# Nanobody design against a Calditrichota STAS domain-containing protein

Target: MFRIEEDARGKMASLKLSGIMIDTDAMALNDRVRQLIGQGKKQIVFDLSEVRLMNSCFGLGILMACWSCLNRAGGELKLASPSAKVLHLLEITKLDQIFDIFDTVTEAKSSFGEELPV

Starting nanobody, numbered sequentially like the target: QVQLVESGGGLVQAGDSLRLACAASGITFSDYNMGWFRQAPGKEREYIARIKAIIDKAYYADSVKGRYTISRDNAKNTAYLQMNSLKPEDTANYYCAAQRRNINFLKEEAWDYWGQGTQVTVSS

Folding the sequences together gives this model.
Amino acid sequence: MFRIEEDARGKMASLKLSGIMIDTDAMALNDRVRQLIGQGKKQIVFDLSEVRLMNSCFGLGILMACWSCLNRAGGELKLASPSAKVLHLLEITKLDQIFDIFDTVTEAKSSFGEELPV
Amino acid sequence: QVQLVESGGGLVQAGDSLRLACAASGITFSDYNMGWFRQAPGKEREYIARIKAIIDKAYYADSVKGRYTISRDNAKNTAYLQMNSLKPEDTANYYCAAQRRNINFLKEEAWDYWGQGTQVTVSS
Repeated sequence: MFRIEEDARGKMASLKLSGIMIDTDAMALNDRVRQLIGQGKKQIVFDLSEVRLMNSCFGLGILMACWSCLNRAGGELKLASPSAKVLHLLEITKLDQIFDIFDTVTEAKSSFGEELPV
Repeated sequence: QVQLVESGGGLVQAGDSLRLACAASGITFSDYNMGWFRQAPGKEREYIARIKAIIDKAYYADSVKGRYTISRDNAKNTAYLQMNSLKPEDTANYYCAAQRRNINFLKEEAWDYWGQGTQVTVSS
């Protein structure tokens, strides 16, 4: 089961993702990102702290689709709090050269201002 | 062995411009994000700018936005920082850094390689 919890303020939205990103249930994520872009939310953080499982075939494909939509819209996608397994998957696929990745959601949100957190 | 060598620092007057260069060797330069940090006397090292390798996009801290421009020349393995409208508070040691991954880029420890720094002093 895959779930999305959203917190949107101003030009920013934080999406907390929970569960398993291995099948078509996760396609709702890309649909939601497109809707958020239409609402002027172009600074998007994915909180990955509760993503238990992600595969390269489907899970990473959805992340790339979301990144591509935001990049075309002049926005940014940032990833926060990936598990060790998810981070490893990003590293072996070299997507850690594409996505901005952070230890915490707070750090990811702060990075839109390009300033050091205290 | 990887080397990042900064050049172009010096003493200038307020309102002047200065261009820093960072020559890189020992890496596949086109694969690395390049960044600039600075450290003023008595302060922690501060992130100021980065330019991504893959999508060739530049980003700036608010403190320098509009006054500084980061660029790169992959043919010369060199990153640049053009600094305009310099102020006395820009006085610092300026460091070039390189990072292959886009992980925790605001933190010093996330950058793989560092130069030794070049001093910029802006007098009023």

All structures and binding effects here are computed predictions, not measurements.

## CDR3 along the target's surface

Trial 1 puts leucine in place of the binder's Tyr59, lysine in place of Asn102 and histidine in place of Phe105. If tested, it should come out far behind the incumbent, initially the starting design. Tyr59 in CDR2 hydrogen-bonds to the target's Glu76. In CDR3, Asn102 pairs its backbone with the target's Asp96 and Ile101, and Phe105 rests against the target's Asp100, Phe102 and Ser111. The variant has no reliable docking position, so blame cannot be assigned.

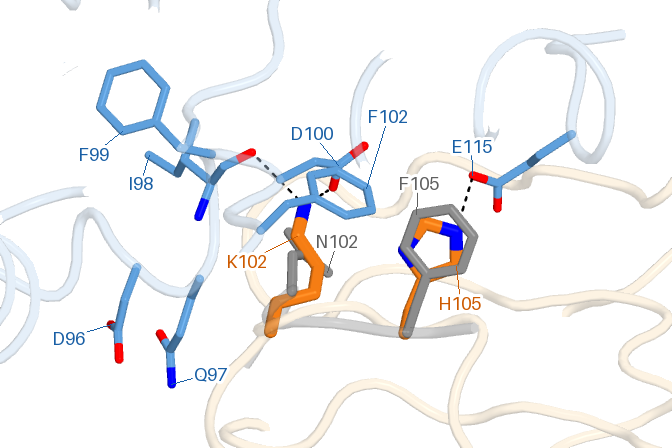
Lysine for Asn102 and histidine for Phe105 near the target's Asp96–Asp100 and Phe102, with old side chains gray, new ones orange and target residues blue. These views use one predicted model apiece and draw its polar contacts as dashes; the discussion ignores those that don't recur across predictions.

Trial 2, serine in place of Asn102 and tyrosine in place of Leu106, versus the incumbent: predicted to be about equivalent, so neither is kept. Serine preserves the backbone pairing and trades contact with the target's Gln97 for a hydrogen bond to its Asp100. Tyrosine leaves the target's Ser111 and Glu114 for its Phe102 and Glu107, hydrogen-bonding to the latter. These exchanges may balance.

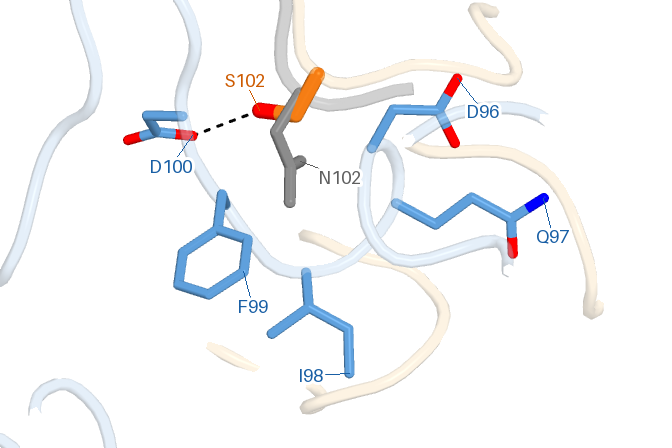
Serine for Asn102 beside the target's Asp96–Asp100.

In trial 3, threonine in place of Ile54, serine in place of Leu106 and arginine in place of Lys107 together weaken predicted binding. Arginine retains lysine's salt bridges to the target's Asp103 and Glu107. The smaller polar residues abandon the packing of Ile54 on the target's Ile98 and of Leu106 on its Ser111, Glu114 and Pro117, a plausible cost. The binder's Lys57 also loses its salt bridge to the target's Glu76.

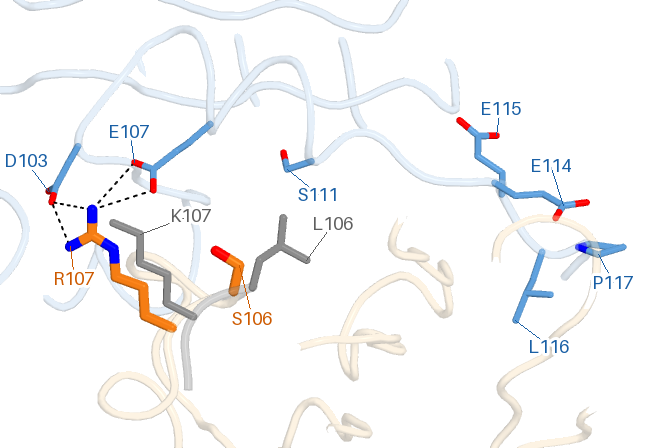
Arginine for Lys107 and serine for Leu106 near the target's Asp103, Glu107 and Ser111.

## CDR2 and CDR3 near the target's Gln97

Trial 4 introduces arginine in place of Ile54 and leucine in place of Phe105. It seems from the prediction that this variant binds more strongly, and it becomes the incumbent. Both positions actually lose packing: Arg54 only grazes the target's Gln97, and Leu105 its Phe102. The binder shifts, however, bringing Lys57 against the target's Glu76 and Arg100 against its Gln97, while Asn102 gains a hydrogen bond to the target's Ile98 backbone. This reseating may be the benefit, though it costs other contacts.

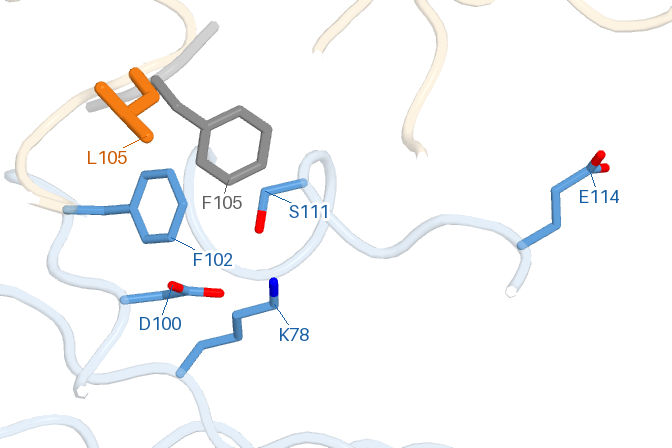
Leucine for Phe105 near the target's Asp100, Phe102 and Ser111.

Once trial 5 puts threonine in place of Ala58 and glycine in place of Arg100, the binder is expected to grip more loosely than the incumbent. Threonine loses alanine's marginal contact with the target's Glu114. Glycine has no side chain to lay against the target's Gln97 and may also loosen CDR3. New salt bridges elsewhere do not compensate.

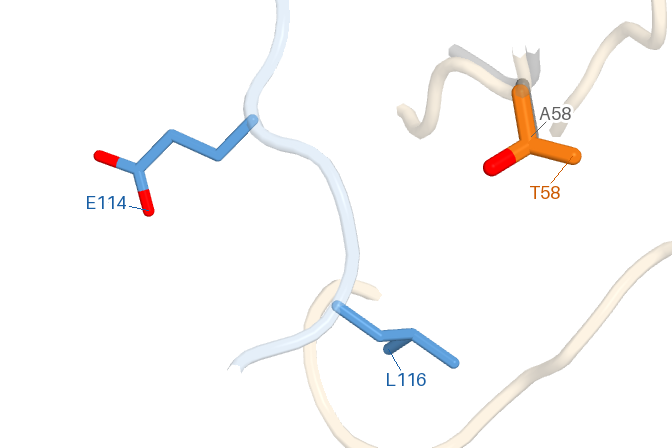
Threonine for Ala58 near the target's Glu114 and Leu116.

Trial 6 screens glutamine in place of Ile55, threonine in place of Asp56 and tryptophan in place of Asn102, and is predicted to weaken binding greatly. No dependable complex emerges. The incumbent's Ile55 and Asp56 have no steady target contact, whereas Asn102 is closely hydrogen-bonded, making the bulky tryptophan the likelier cause.

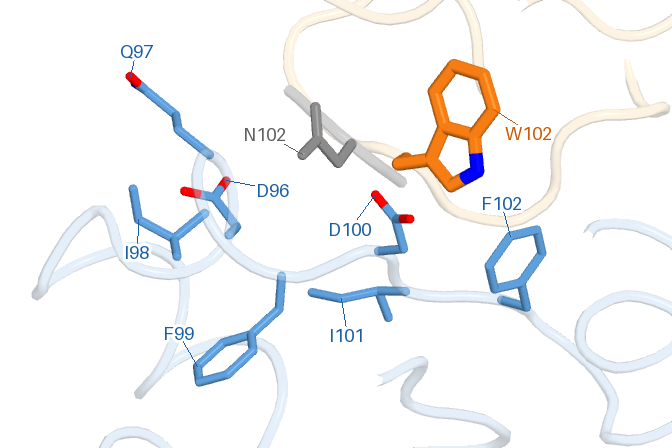
Tryptophan for Asn102 beside the target's Asp96–Phe102.

If trial 7's leucine in place of Arg54 and proline in place of Tyr59 are tested, they should fall far behind the incumbent. Leucine packs on the target's Gln97, but proline gives up tyrosine's hydrogen bond and packing with the target's Glu76. The binder shifts, and Lys57 also lets go of that glutamate. Proline, lacking a backbone NH, may additionally distort CDR2.

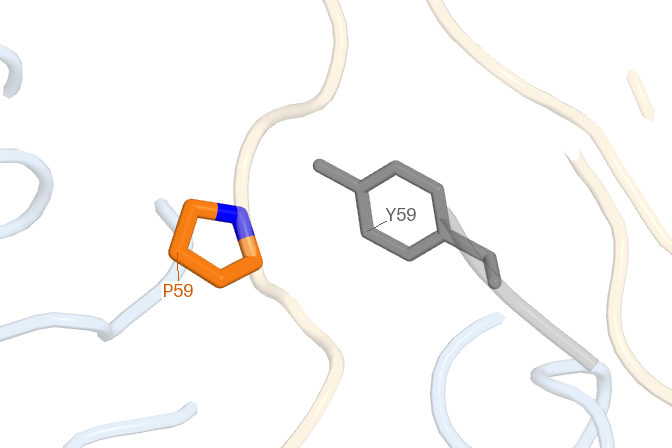
Proline for Tyr59, with the old binder laid onto the new pose and no target residue close enough to draw.

## Around the target's Asp103 and Glu76

Trial 8, aspartate in place of Asn104 and asparagine in place of Lys107, versus the incumbent: much weaker in the prediction, with no trustworthy pose. Asn104 hydrogen-bonds to the target's Asp103, and Lys107 forms salt bridges with that residue and the target's Glu107. Adding a negative charge while removing a positive one probably sets up repulsion at this acidic patch.

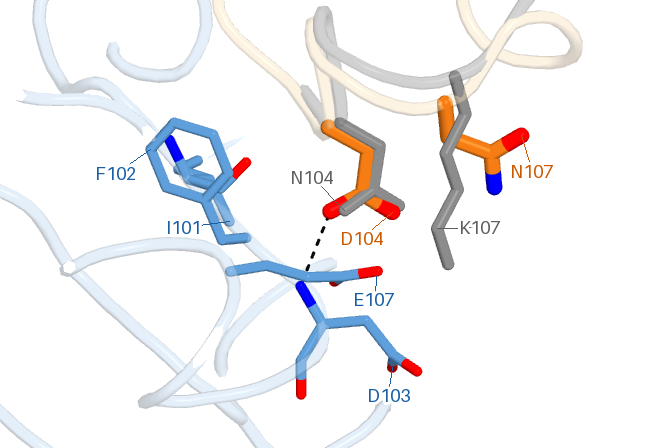
Aspartate for Asn104 and asparagine for Lys107 near the target's Asp103 and Glu107.

In trial 9, leucine in place of Tyr59 and glutamine in place of Arg101 sharply weaken modelled binding. Glutamine keeps arginine's packing on the target's Asp96 and adds a hydrogen bond. Leucine, with no hydroxyl, leaves the target's Glu76 for its Ser111, and Lys57 stops packing on the glutamate. That loss apparently outweighs new CDR2 backbone bonds to the target's tail.

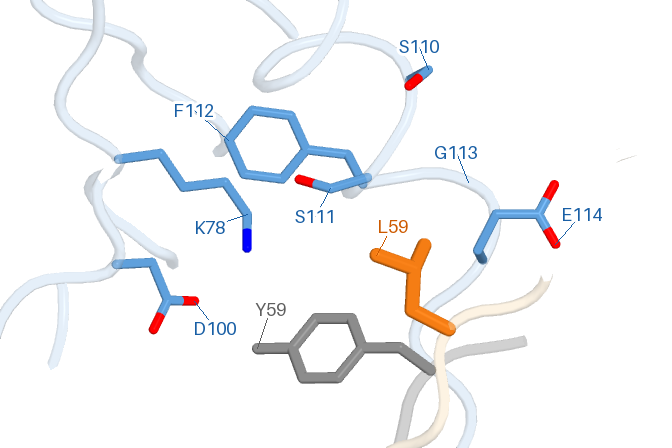
Leucine for Tyr59 near the target's Lys78, Asp100 and Ser111.

Trial 10 has threonine in place of Ile51 and proline in place of Arg54. The variant seems, as modelled, to bind about as strongly as the incumbent, which stays. Thr51 picks up contact with the target's Leu116, and proline forfeits only a glancing touch on its Gln97, suggesting that Arg54 contributes little directly. The binder's Arg50 regains a salt bridge to the target's Asp100, while Lys57 loses its own to the target's Glu76.

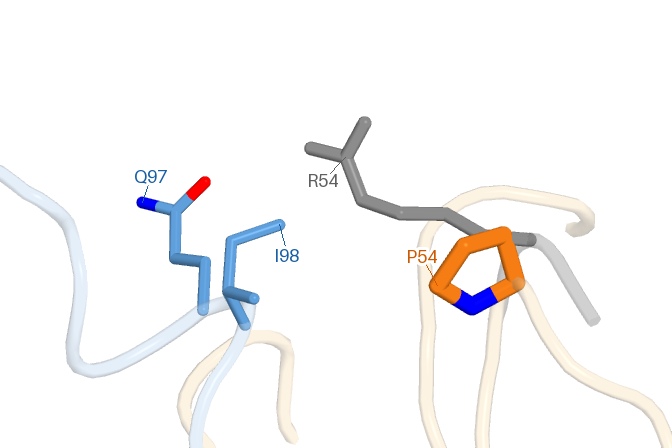
Proline for Arg54 near the target's Gln97 and Ile98.

Once trial 11 installs leucine in place of Arg54, valine in place of Asp56 and phenylalanine in place of Asn104, the predicted grip is looser than the incumbent's. Leu54 remains peripheral, and Val56 meets the target's Leu116. Phe104 keeps the backbone bond to the target's Ile101 and packs broadly, reaching its Leu87 and Phe102, but loses the hydrogen bonds to its Asp103. Polar pairing may matter more here than added hydrophobic contact.

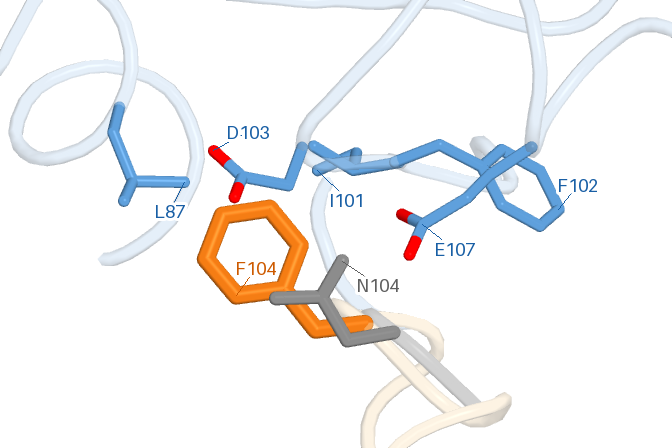
Phenylalanine for Asn104 among the target's Leu87, Ile101, Phe102 and Asp103.

Trial 12 screens alanine in place of Lys57 and glutamate in place of Tyr59, and is predicted to weaken binding severely. Alanine removes lysine's salt bridges to the target's Glu76 and Glu115. Glutamate finds the target's Lys78 but sits close to its Glu76 and Asp100, so repulsion probably takes over from tyrosine's hydrogen bond.

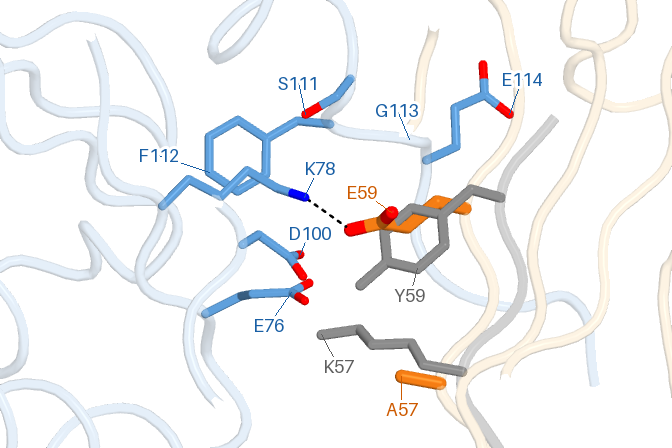
Glutamate for Tyr59 and alanine for Lys57 near the target's Glu76, Lys78 and Asp100.

## CDR3 side chains and the CDR2 flank

Trial 13 combines histidine in place of Arg100, asparagine in place of Arg101 and arginine in place of Lys107. If tested, it should come out ahead, and it becomes the incumbent. His100 adds a hydrogen bond to the packing on the target's Gln97, and Asn101 still rests on its Asp96. Arg107 keeps the salt bridges and now also packs on the target's Asp103, as does Asn104. The fit looks closer, though no single replacement can be credited.

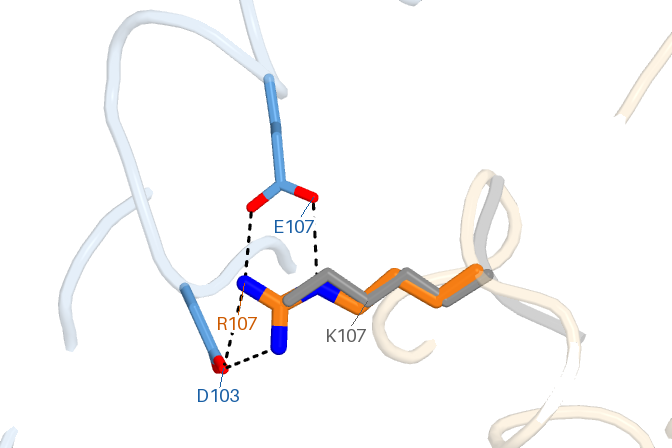
Arginine for Lys107 beside the target's Asp103 and Glu107.

Trial 14, tryptophan in place of Tyr59 and arginine in place of Asn102, versus the incumbent: computed to be far weaker, with no reliable placement. Tyr59 now fits against the target's Glu76, Phe112 and Gly113, and Asn102 against its Gln97 and Asp100. Either larger side chain could overfill its site.

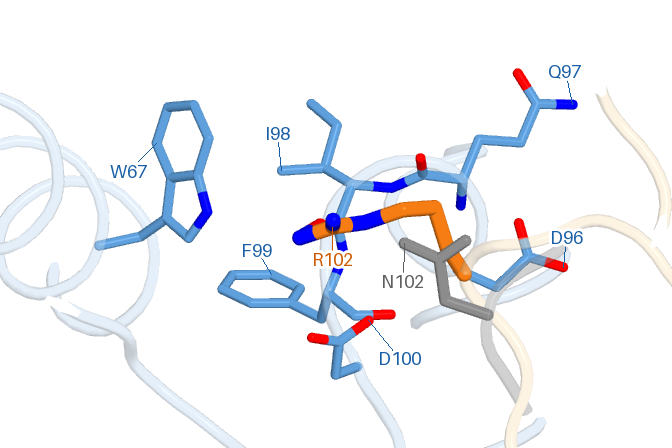
Arginine for Asn102 near the target's Trp67 and Asp96–Asp100.

In trial 15, serine in place of Lys57 and threonine in place of His100 greatly weaken predicted binding. Serine loses the salt bridge and packing with the target's Glu76, and threonine merely brushes its Gln97. Both are probably too short. Arg54 picks up a hydrogen bond to the target's Gln97 without rescuing the design.

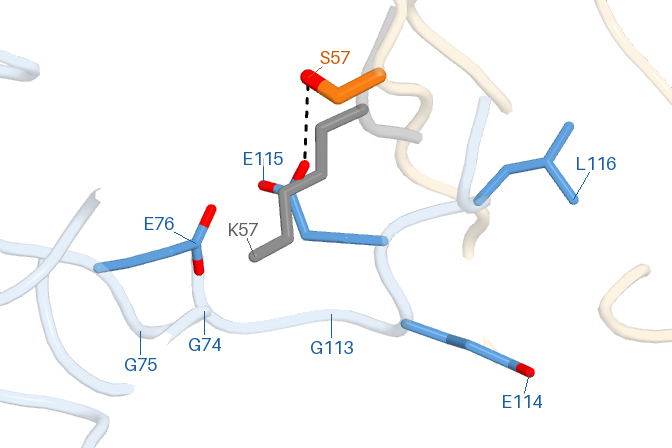
Serine for Lys57 near the target's Glu76, Glu115 and Leu116.

Trial 16 carries histidine in place of Asn102 and glycine in place of Arg107. The modelled variant seems to bind far less strongly than the incumbent and cannot be docked with confidence. A ring may not fit asparagine's hydrogen-bonded niche, and glycine cannot form salt bridges with the target's Asp103 and Glu107.

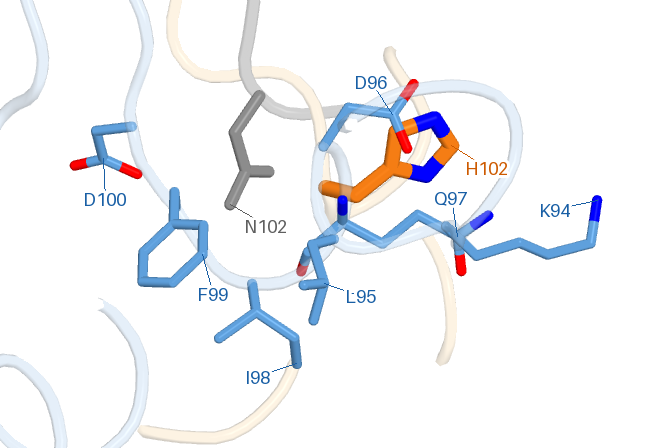
Histidine for Asn102, laid onto the earlier design's pose beside the target's Asp96–Asp100.

Once trial 17 places histidine in place of Tyr59 and valine in place of Leu106, the expected grip is much looser, and the pose is uncertain. Both side chains are shorter, so histidine may fall short of the target's Glu76, and valine of the Ser110 and Ser111 that leucine covers on the target.

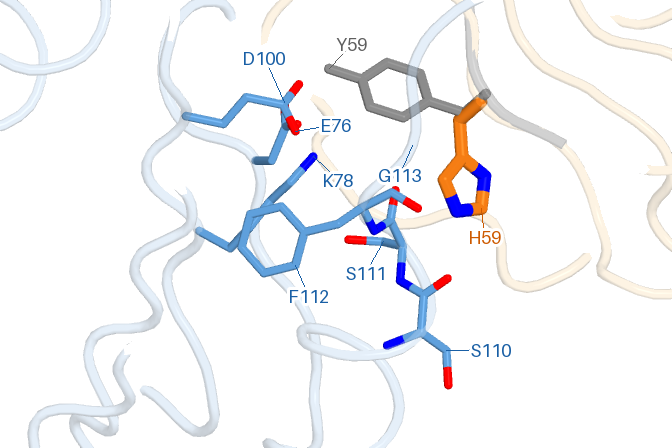
Histidine for Tyr59, laid onto the earlier design's pose near the target's Glu76, Phe112 and Gly113.

Trial 18 screens leucine in place of Asn101 and valine in place of Leu105, and is predicted to weaken binding heavily, leaving no credible pose. Asn101 packs on the target's Asp96, and Leu105 hardly reaches its Phe102. Such modest contacts do not explain so large a loss.

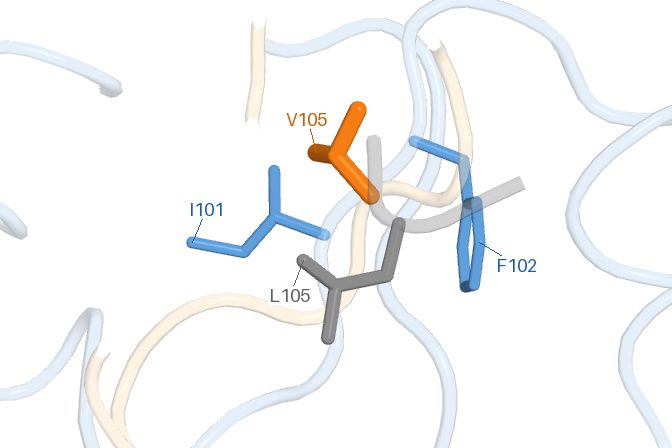
Valine for Leu105, laid onto the earlier design's pose near the target's Ile101 and Phe102.

## The whole interface

The best design comes from trial 13 and carries Arg54, His100, Asn101, Leu105 and Arg107. It is predicted to bind far better than the start, with a confidently modelled interface.

Final sequence: QVQLVESGGGLVQAGDSLRLACAASGITFSDYNMGWFRQAPGKEREYIARIKARIDKAYYADSVKGRYTISRDNAKNTAYLQMNSLKPEDTANYYCAAQHNNINLLREEAWDYWGQGTQVTVSS

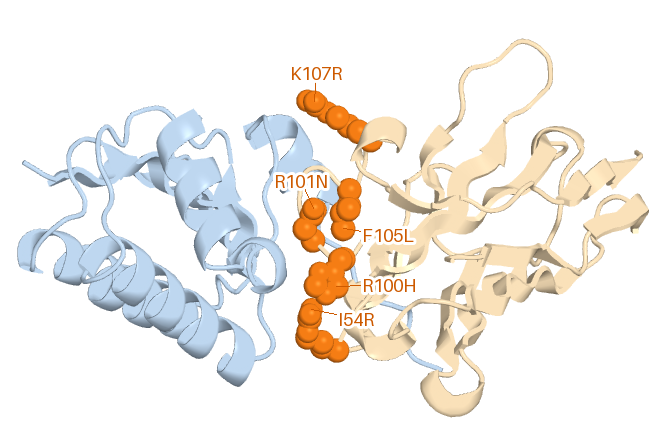
The final complex, with the target pale blue, the binder pale orange and side chains that differ from the start as orange spheres.

The predictions favor a CDR3 whose positions 102 and 104 pair backbone to backbone with the target's Asp96 and Ile101. Binder position 102 suits a small polar residue, asparagine or serine. Position 104 suits asparagine and 107 a positive charge, facing the target's Asp103 and Glu107. Position 100 favors a side chain that reaches the target's Gln97, and 106 one large enough to pack, such as leucine or tyrosine. In CDR2, the predictions favor Tyr59 and Lys57 at the target's Glu76, and the final design retains Lys52 against the target's Asp100. Position 54 appears more permissive.

They disfavor bulk at binder position 102, acidic residues at 59 or 104, shortened side chains at 57 or 106, and loss of the charge at 107. Every variant lacking Tyr59 fares far worse. Since replacements always come in combination, each preference remains an inference.